Side-chain replacements in a nanobody against ribonuclease 3

The target is the DRBM domain of ribonuclease 3 from Brucella suis biovar 1: DAKTELQEWAHQQGNVHPVYAILSRSGPDHDPLFLVEVTVKGFAPEKGEGRSKRIAEQSAAEAMLYREGV

The starting nanobody, numbered sequentially along its chain, is: QVQLQESGGGTVQPGGSLKLSCSAAPESISRFQSVGWFRQAPGQEREFVAGIIKIDGSTYYADSVKGRFTISRDNAMNAVYLQMNSVKAEDTAVYYCAADELIVPFDWGYLIDYWGQGTQVTVSS

Co-folded model of the target and the binder:
Amino acid sequence: DAKTELQEWAHQQGNVHPVYAILSRSGPDHDPLFLVEVTVKGFAPEKGEGRSKRIAEQSAAEAMLYREGV
Amino acid sequence: QVQLQESGGGTVQPGGSLKLSCSAAPESISRFQSVGWFRQAPGQEREFVAGIIKIDGSTYYADSVKGRFTISRDNAMNAVYLQMNSVKAEDTAVYYCAADELIVPFDWGYLIDYWGQGTQVTVSS
């Protein structure tokens, strides 16, 4: 999955790994929207959204992989 | 399933010291970016006490405990500690360890995924 791919990619870049942070949680309790930011040292951060923290993490990882041409 | 386990609770006299420990199993506490201590006295809402962020080691404290409590992380020992010094009657509460794989602001404690079962601290003469 994207989180695993990003972790492998980050390790290859300089033995670094991704760190995820919650930026916001919005919407009603039964239909939340999480915004998550992923950071890899030395690279600009990326963001992702999802109905769970896990989905938002995967979205952020996918966005970074896409941006970096992985 | 990862479970958090608190230890070190008990009875302590005012002005005394107590050290709480939080560990995780089957995975290590090192899995978590955010680890914090919260407490709840009877009839009160749960409140933040202290927290530590793995990536940069930043620590955060509630105003009521600043200068008296110290949070630290020792991944080799699979533990996050809360050193409680100069304790007061108002520190009497159940103390909960809480942890999240993401960086979570501690005033958003309701978003933290993993919670221990709690350990009682009683400050009494």

All structures here are computer models, and the effects on binding are predicted from them rather than measured.

What does D100P/Y110W do to the binder's affinity for the target? It is predicted to lower it sharply. In the starting design, our first reference, D100 in the CDR3 loop forms a salt bridge with the target's helix residue K53, while Y110 only grazes target R25. Proline removes the charge and constrains the backbone, and tryptophan adds bulk. The variant has no reliable pose, and either replacement could be responsible.

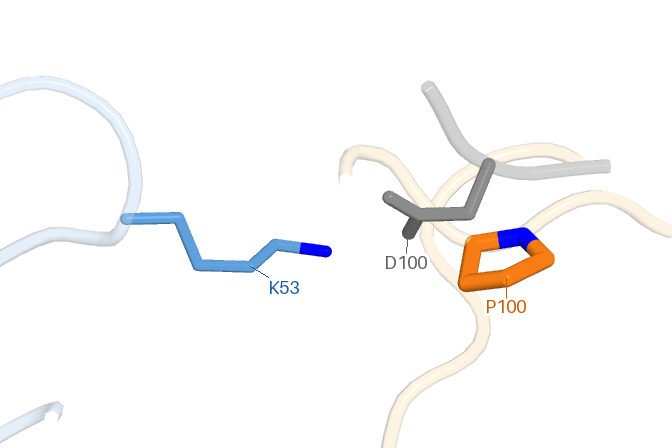
D100P beside target K53, laid onto the reference pose, with the old side chain gray, the new one orange and target residues blue. Throughout, dashed lines are the polar contacts of just the one model drawn; only those that persist from model to model count as bonds in the text.

Does the binder bind better with D100W/I103W? No, it is predicted to bind far worse. I103, also in CDR3, rests against target V19 and A21, and its backbone hydrogen-bonds to that of Y20 and I22, much as neighboring strands pair in a sheet. Tryptophan may crowd this pairing, and the salt bridge is forfeited too. No dependable pose emerges to tell these apart.

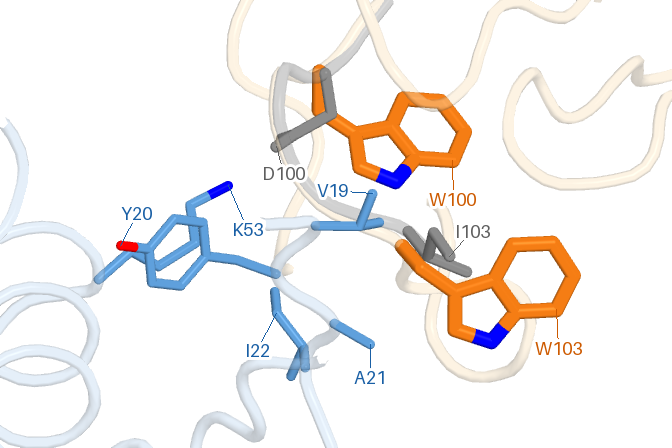
D100W/I103W on the reference pose, with target V19 to I22 and K53.

Does L102I/I103P improve binding, or is it a liability? It's a serious predicted liability, with no convincing pose. The binder's L102 nestles among target Y20, I22, V36 and E57, between the strands and a helix. Isoleucine branches closer to the backbone and may fit differently there. Proline lacks a backbone NH, so it probably disrupts the strand pairing at 103.

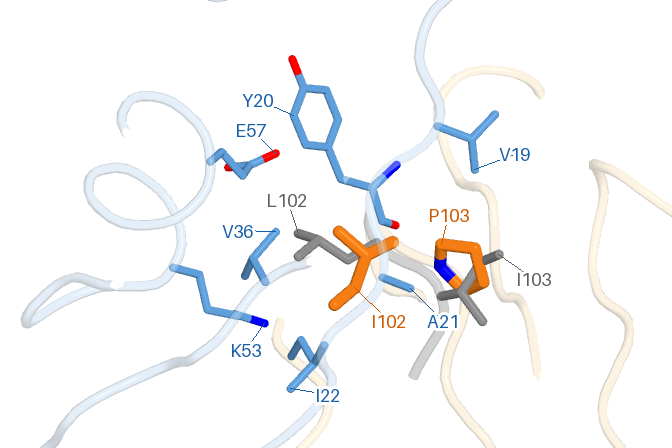
L102I/I103P on the reference pose, with target V19 to I22, V36, K53 and E57.

Consider I103L/Y110D. Does it raise, lower, or preserve binding? It lowers predicted binding. Leucine keeps the same contacts and backbone hydrogen bonds as I103, while D110 gives up tyrosine's light touch on target R25. Elsewhere, the binder's W108 loses target S24, and its D113 packs against K53. These modest shifts don't reveal which replacement costs more.

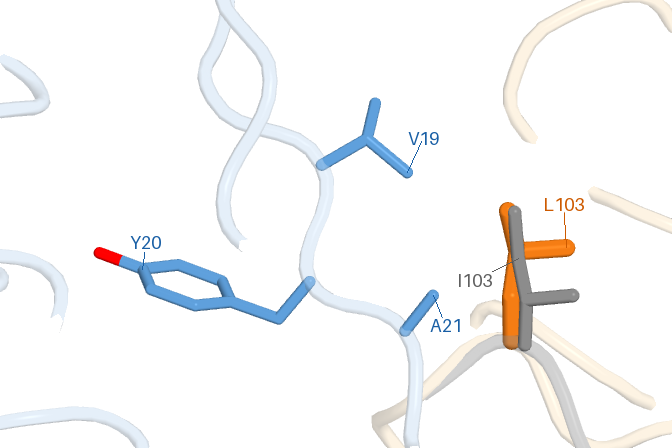
I103L against target V19, Y20 and A21.

Is the I103K/P105I variant an upgrade or a downgrade? A steep predicted downgrade. Lysine brings a charge to the nonpolar surface of target V19 and A21. The binder's P105 only brushes target I22, but its ring may help hold CDR3 in shape. Both explanations remain guesses, since the complex cannot be modelled with confidence.

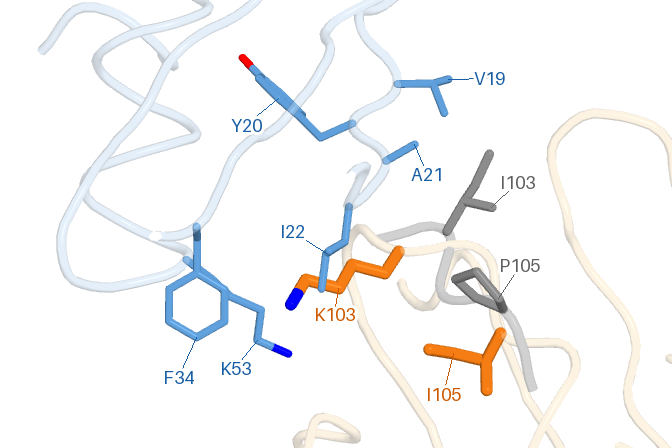
I103K/P105I on the reference pose, with target V19 to I22, F34 and K53.

What does D100L/I103V do to affinity? Predicted affinity falls a long way, and the pose becomes uncertain. Valine is just one carbon short of isoleucine, a mild change against target V19 and A21, whereas leucine cannot replace D100's salt bridge to target K53. The lost charge is the more tempting explanation, though it isn't tested alone.

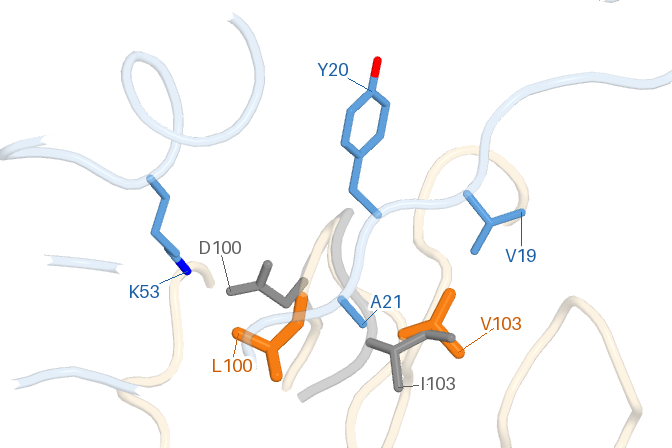
D100L/I103V on the reference pose, with target V19, Y20, A21 and K53.

Does the binder bind better with I103G/L111P? No, the prediction is much worse, with no trustworthy pose. Glycine strips away the side chain covering target V19 and A21. L111 in CDR3 lies against target I22 and R25 and makes a backbone hydrogen bond to K53, an arrangement proline could distort. Two attachment points may be failing together.

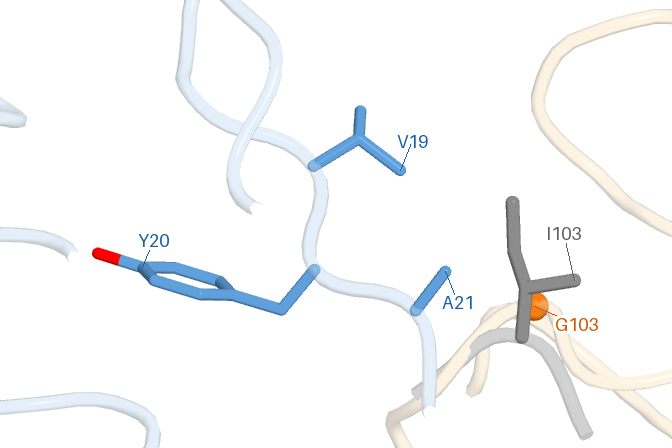
I103G on the reference pose, with target V19, Y20 and A21.

Does I55Q/E101D improve binding, or is it a liability? It improves predicted binding and becomes the reference. I55 in CDR2 packs against target V19, while the more polar glutamine hardly reaches it. Position 101 in CDR3 keeps its negative charge on a shorter side chain and has no steady target contact in either form. The contacts don't explain the gain.

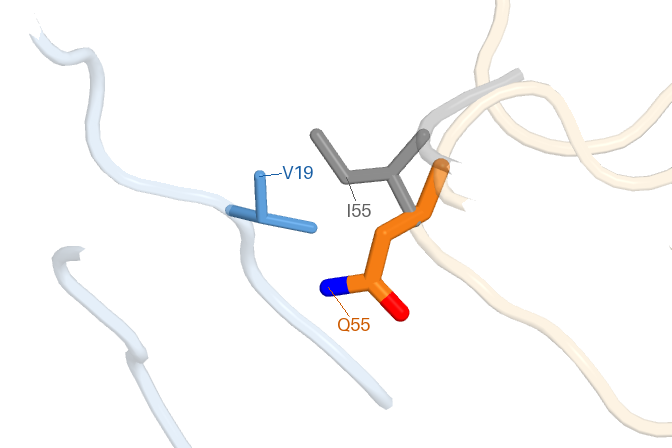
I55Q beside target V19.

Consider Q55I/W108S. Does it raise, lower, or preserve binding? It greatly lowers predicted binding, leaving no reliable pose. In the current reference, the binder's W108 spreads across target I22, L23 and S24. Small, polar serine offers little nonpolar surface in its place, but the return of isoleucine at 55 may share the blame.

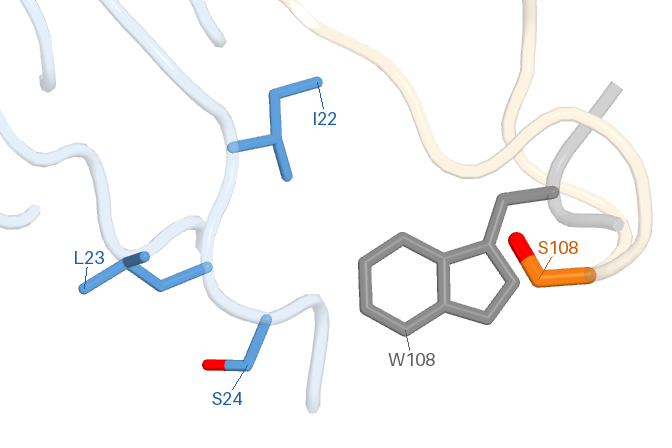
W108S on the reference pose, with target I22, L23 and S24.

Is the L102V/W108R variant an upgrade or a downgrade? A large predicted downgrade. Valine shortens the side chain that reaches among target Y20, I22, V36 and E57, and arginine puts a charge where tryptophan lay on I22 and L23. Poorer packing is plausible at both sites, though no credible pose confirms it.

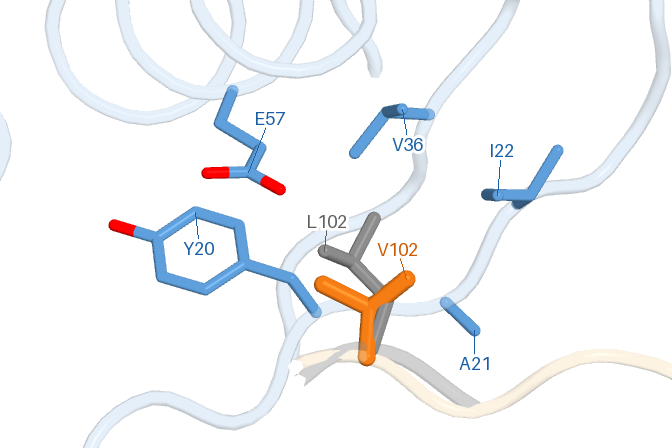
L102V with target Y20, A21, I22, V36 and E57.

What does S28P/W108R do to affinity? It is expected to lower it substantially. Position 28 in CDR1 has no lasting target contact as serine or proline, while R108 keeps none of tryptophan's hold on target I22, L23 and S24. Arginine may suit this stretch poorly, especially with the target's positive R25 nearby, although proline could also alter CDR1.

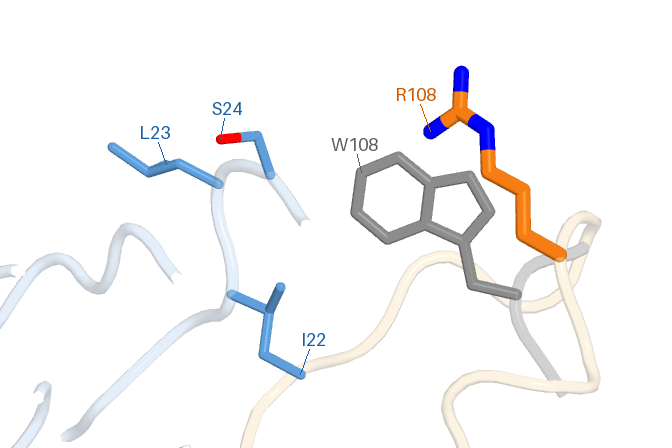
W108R beside target I22, L23 and S24.

Does the binder bind better with Q55I alone? No, it is predicted to bind worse, even though isoleucine restores the packing on target V19. This isolates position 55: with D101 present, glutamine is preferred, and it stays. The contacts don't show why, but an extra hydrophobic contact is evidently no guarantee of a better prediction.

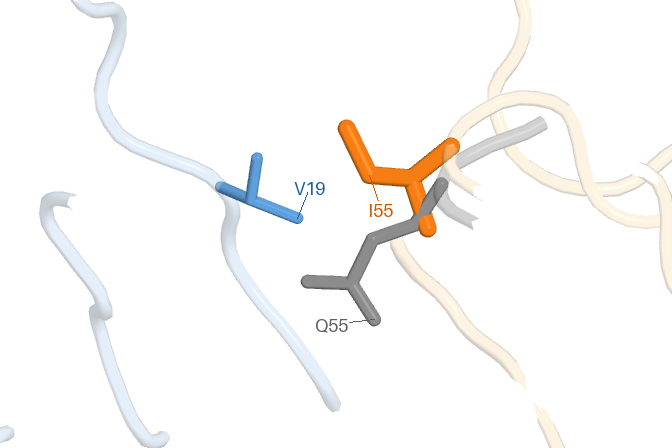
Q55I against target V19.

Does L102M/I112L improve binding, or is it a liability? It improves predicted binding, and both replacements enter the reference. M102 keeps leucine's contacts with target Y20, I22, V36 and E57 and adds A21 and K53. Its longer, flexible side chain plausibly fills the space between strands and helix better. The binder's position 112 has no steady target contact before or after, but could influence the loop, so methionine can't take sole credit. Meanwhile, the binder's L111 loses touch with I22.

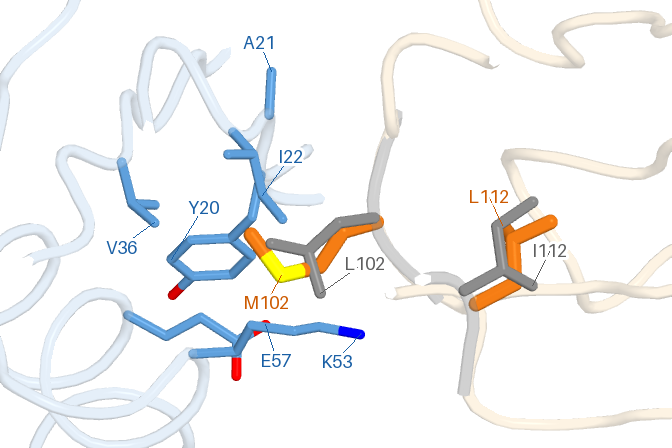
L102M/I112L with target Y20, A21, I22, V36, K53 and E57.

Consider D100E/L111N. Does it raise, lower, or preserve binding? It lowers predicted binding dramatically, although E100 retains the salt bridge to target K53. L111 now sits on target R25 and F34, and polar asparagine loses both, along with the backbone hydrogen bond to K53. The binder's Y110 picks up I22 and K53, while its Q33, M102 and V104 lose V19, A21 and I22, respectively. This suggests a rearranged interface, to which either replacement may contribute.

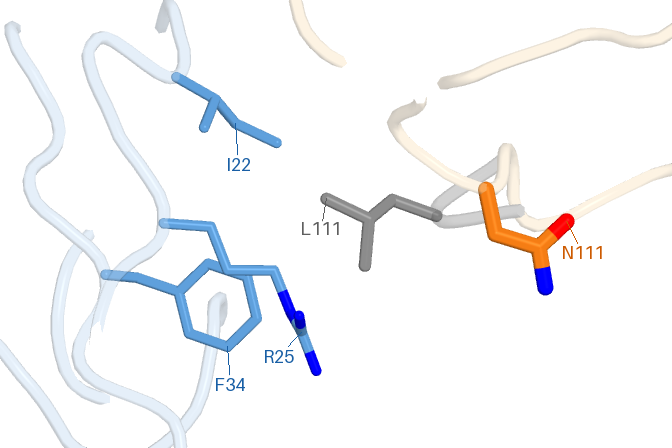
L111N with target I22, R25 and F34.

Is the D113Y variant an upgrade or a downgrade? A predicted downgrade. D113 in CDR3 forms a second salt bridge with target K53, whereas uncharged tyrosine makes only glancing contact. As a single replacement, this is good evidence that the lysine favors an acidic partner here, even with D100 still present.

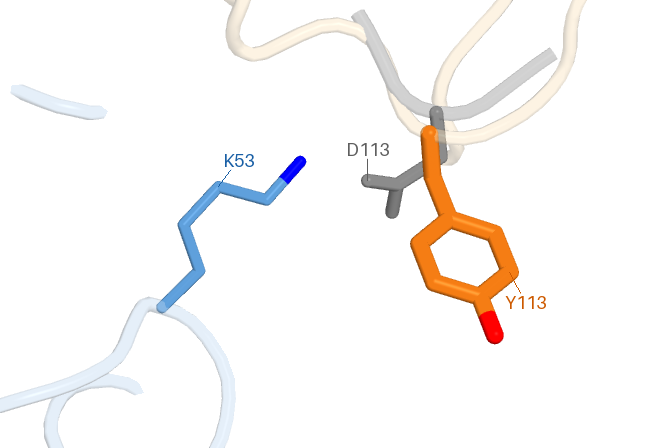
D113Y beside target K53.

What does D100Y/W108Y do to affinity? It cuts predicted affinity severely, and no firm pose remains. Tyrosine at 108 offers target I22, L23 and S24 a smaller, more polar ring, and tyrosine at 100 cannot form a salt bridge with K53. Every variant lacking an acid at 100 has fared very badly, though each carries another replacement too.

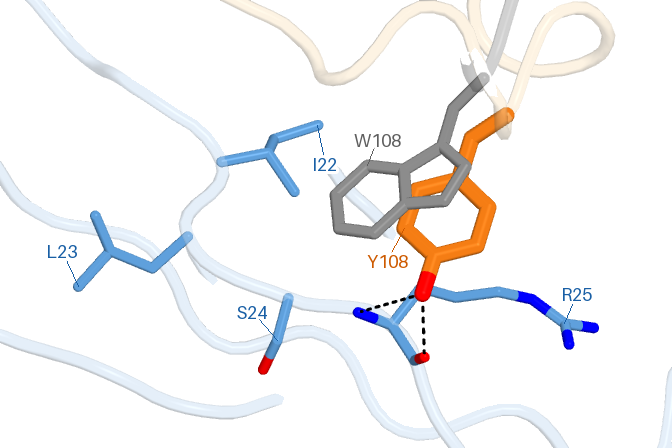
W108Y on the reference pose, with target I22 to R25.

Does the binder bind better with L111F? No, predicted binding is worse. Phenylalanine keeps the contacts with target R25 and F34 and the backbone hydrogen bond to K53, and it also reaches I22. However, the binder's W108 loses its own contact with I22. The larger ring may be crowding its neighbors in the loop.

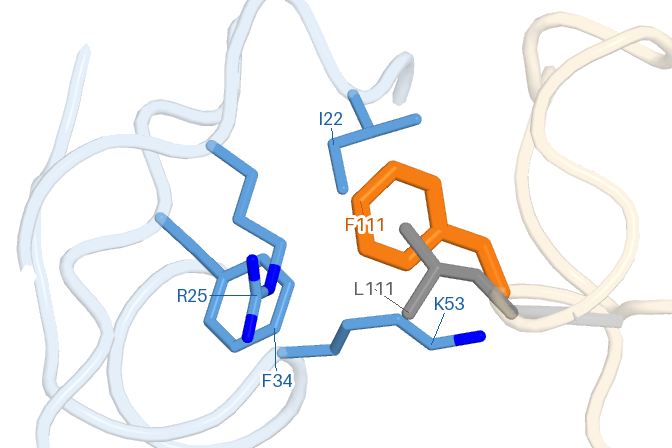
L111F with target I22, R25, F34 and K53.

Does L111K improve binding, or is it a liability? It's a predicted liability. Lysine loses all of leucine's steady contacts, perhaps because a positive charge is unwelcome near target R25 and K53. As in the asparagine variant, the binder's Y110 picks up I22 and a hydrogen bond to K53, while its V104 lets go of I22. This position seems to need a nonpolar side chain of moderate size.

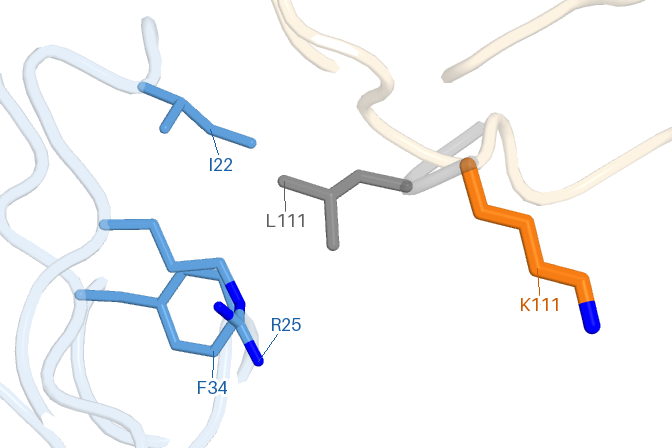
L111K with target I22, R25 and F34.

Consider W108L. Does it raise, lower, or preserve binding? It raises predicted binding and is carried forward. Leucine gives up tryptophan's broad contact with target I22, L23 and S24 and only skims I22 and R25, so the contacts don't account for the gain. The earlier serine, arginine and tyrosine variants therefore can't be read as a need for tryptophan. A compact nonpolar residue may simply suit the loop better.

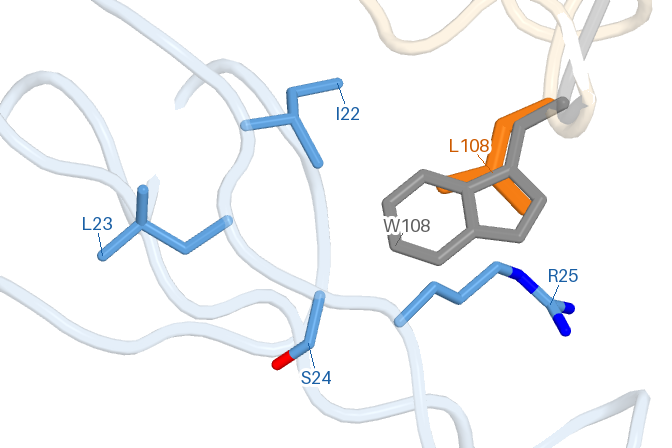
W108L with target I22 to R25.

The best design overall carries I55Q/E101D/L102M/W108L/I112L. It has a confidently modelled interface and is predicted to bind far better than the start: QVQLQESGGGTVQPGGSLKLSCSAAPESISRFQSVGWFRQAPGQEREFVAGIIKQDGSTYYADSVKGRFTISRDNAMNAVYLQMNSVKAEDTAVYYCAADDMIVPFDLGYLLDYWGQGTQVTVSS

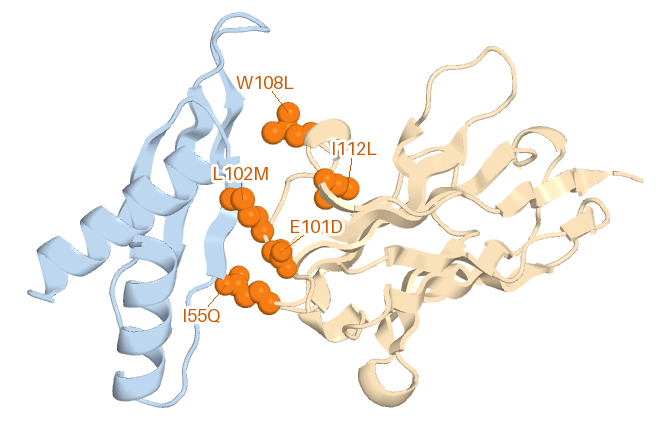
The final complex, with the target pale blue, the binder pale orange and the side chains that differ from the start as orange spheres.

The predictions favor a binder whose CDR3 pairs with the target's strand at Y20 and I22. I103 supplies those backbone hydrogen bonds and covers V19 and A21, while M102 extends a flexible nonpolar side chain toward V36 and the helix. The binder's V104 and P105 rest on I22, and its Q33 on V19. Target K53 is best met by aspartates at both 100 and 113 and by the backbone of L111, whose side chain lies on F34. At the margins, the models prefer glutamine to isoleucine at 55 and leucine to tryptophan at 108, despite their lighter contact.

They disfavor trading the acid at 113 for tyrosine and putting an aromatic ring or a positive charge at 111. Less certainly, since the evidence comes from paired replacements, they argue against changing D100 or I103, shortening 102, placing polar residues at 108 or 111, or introducing proline at CDR3's main contact points.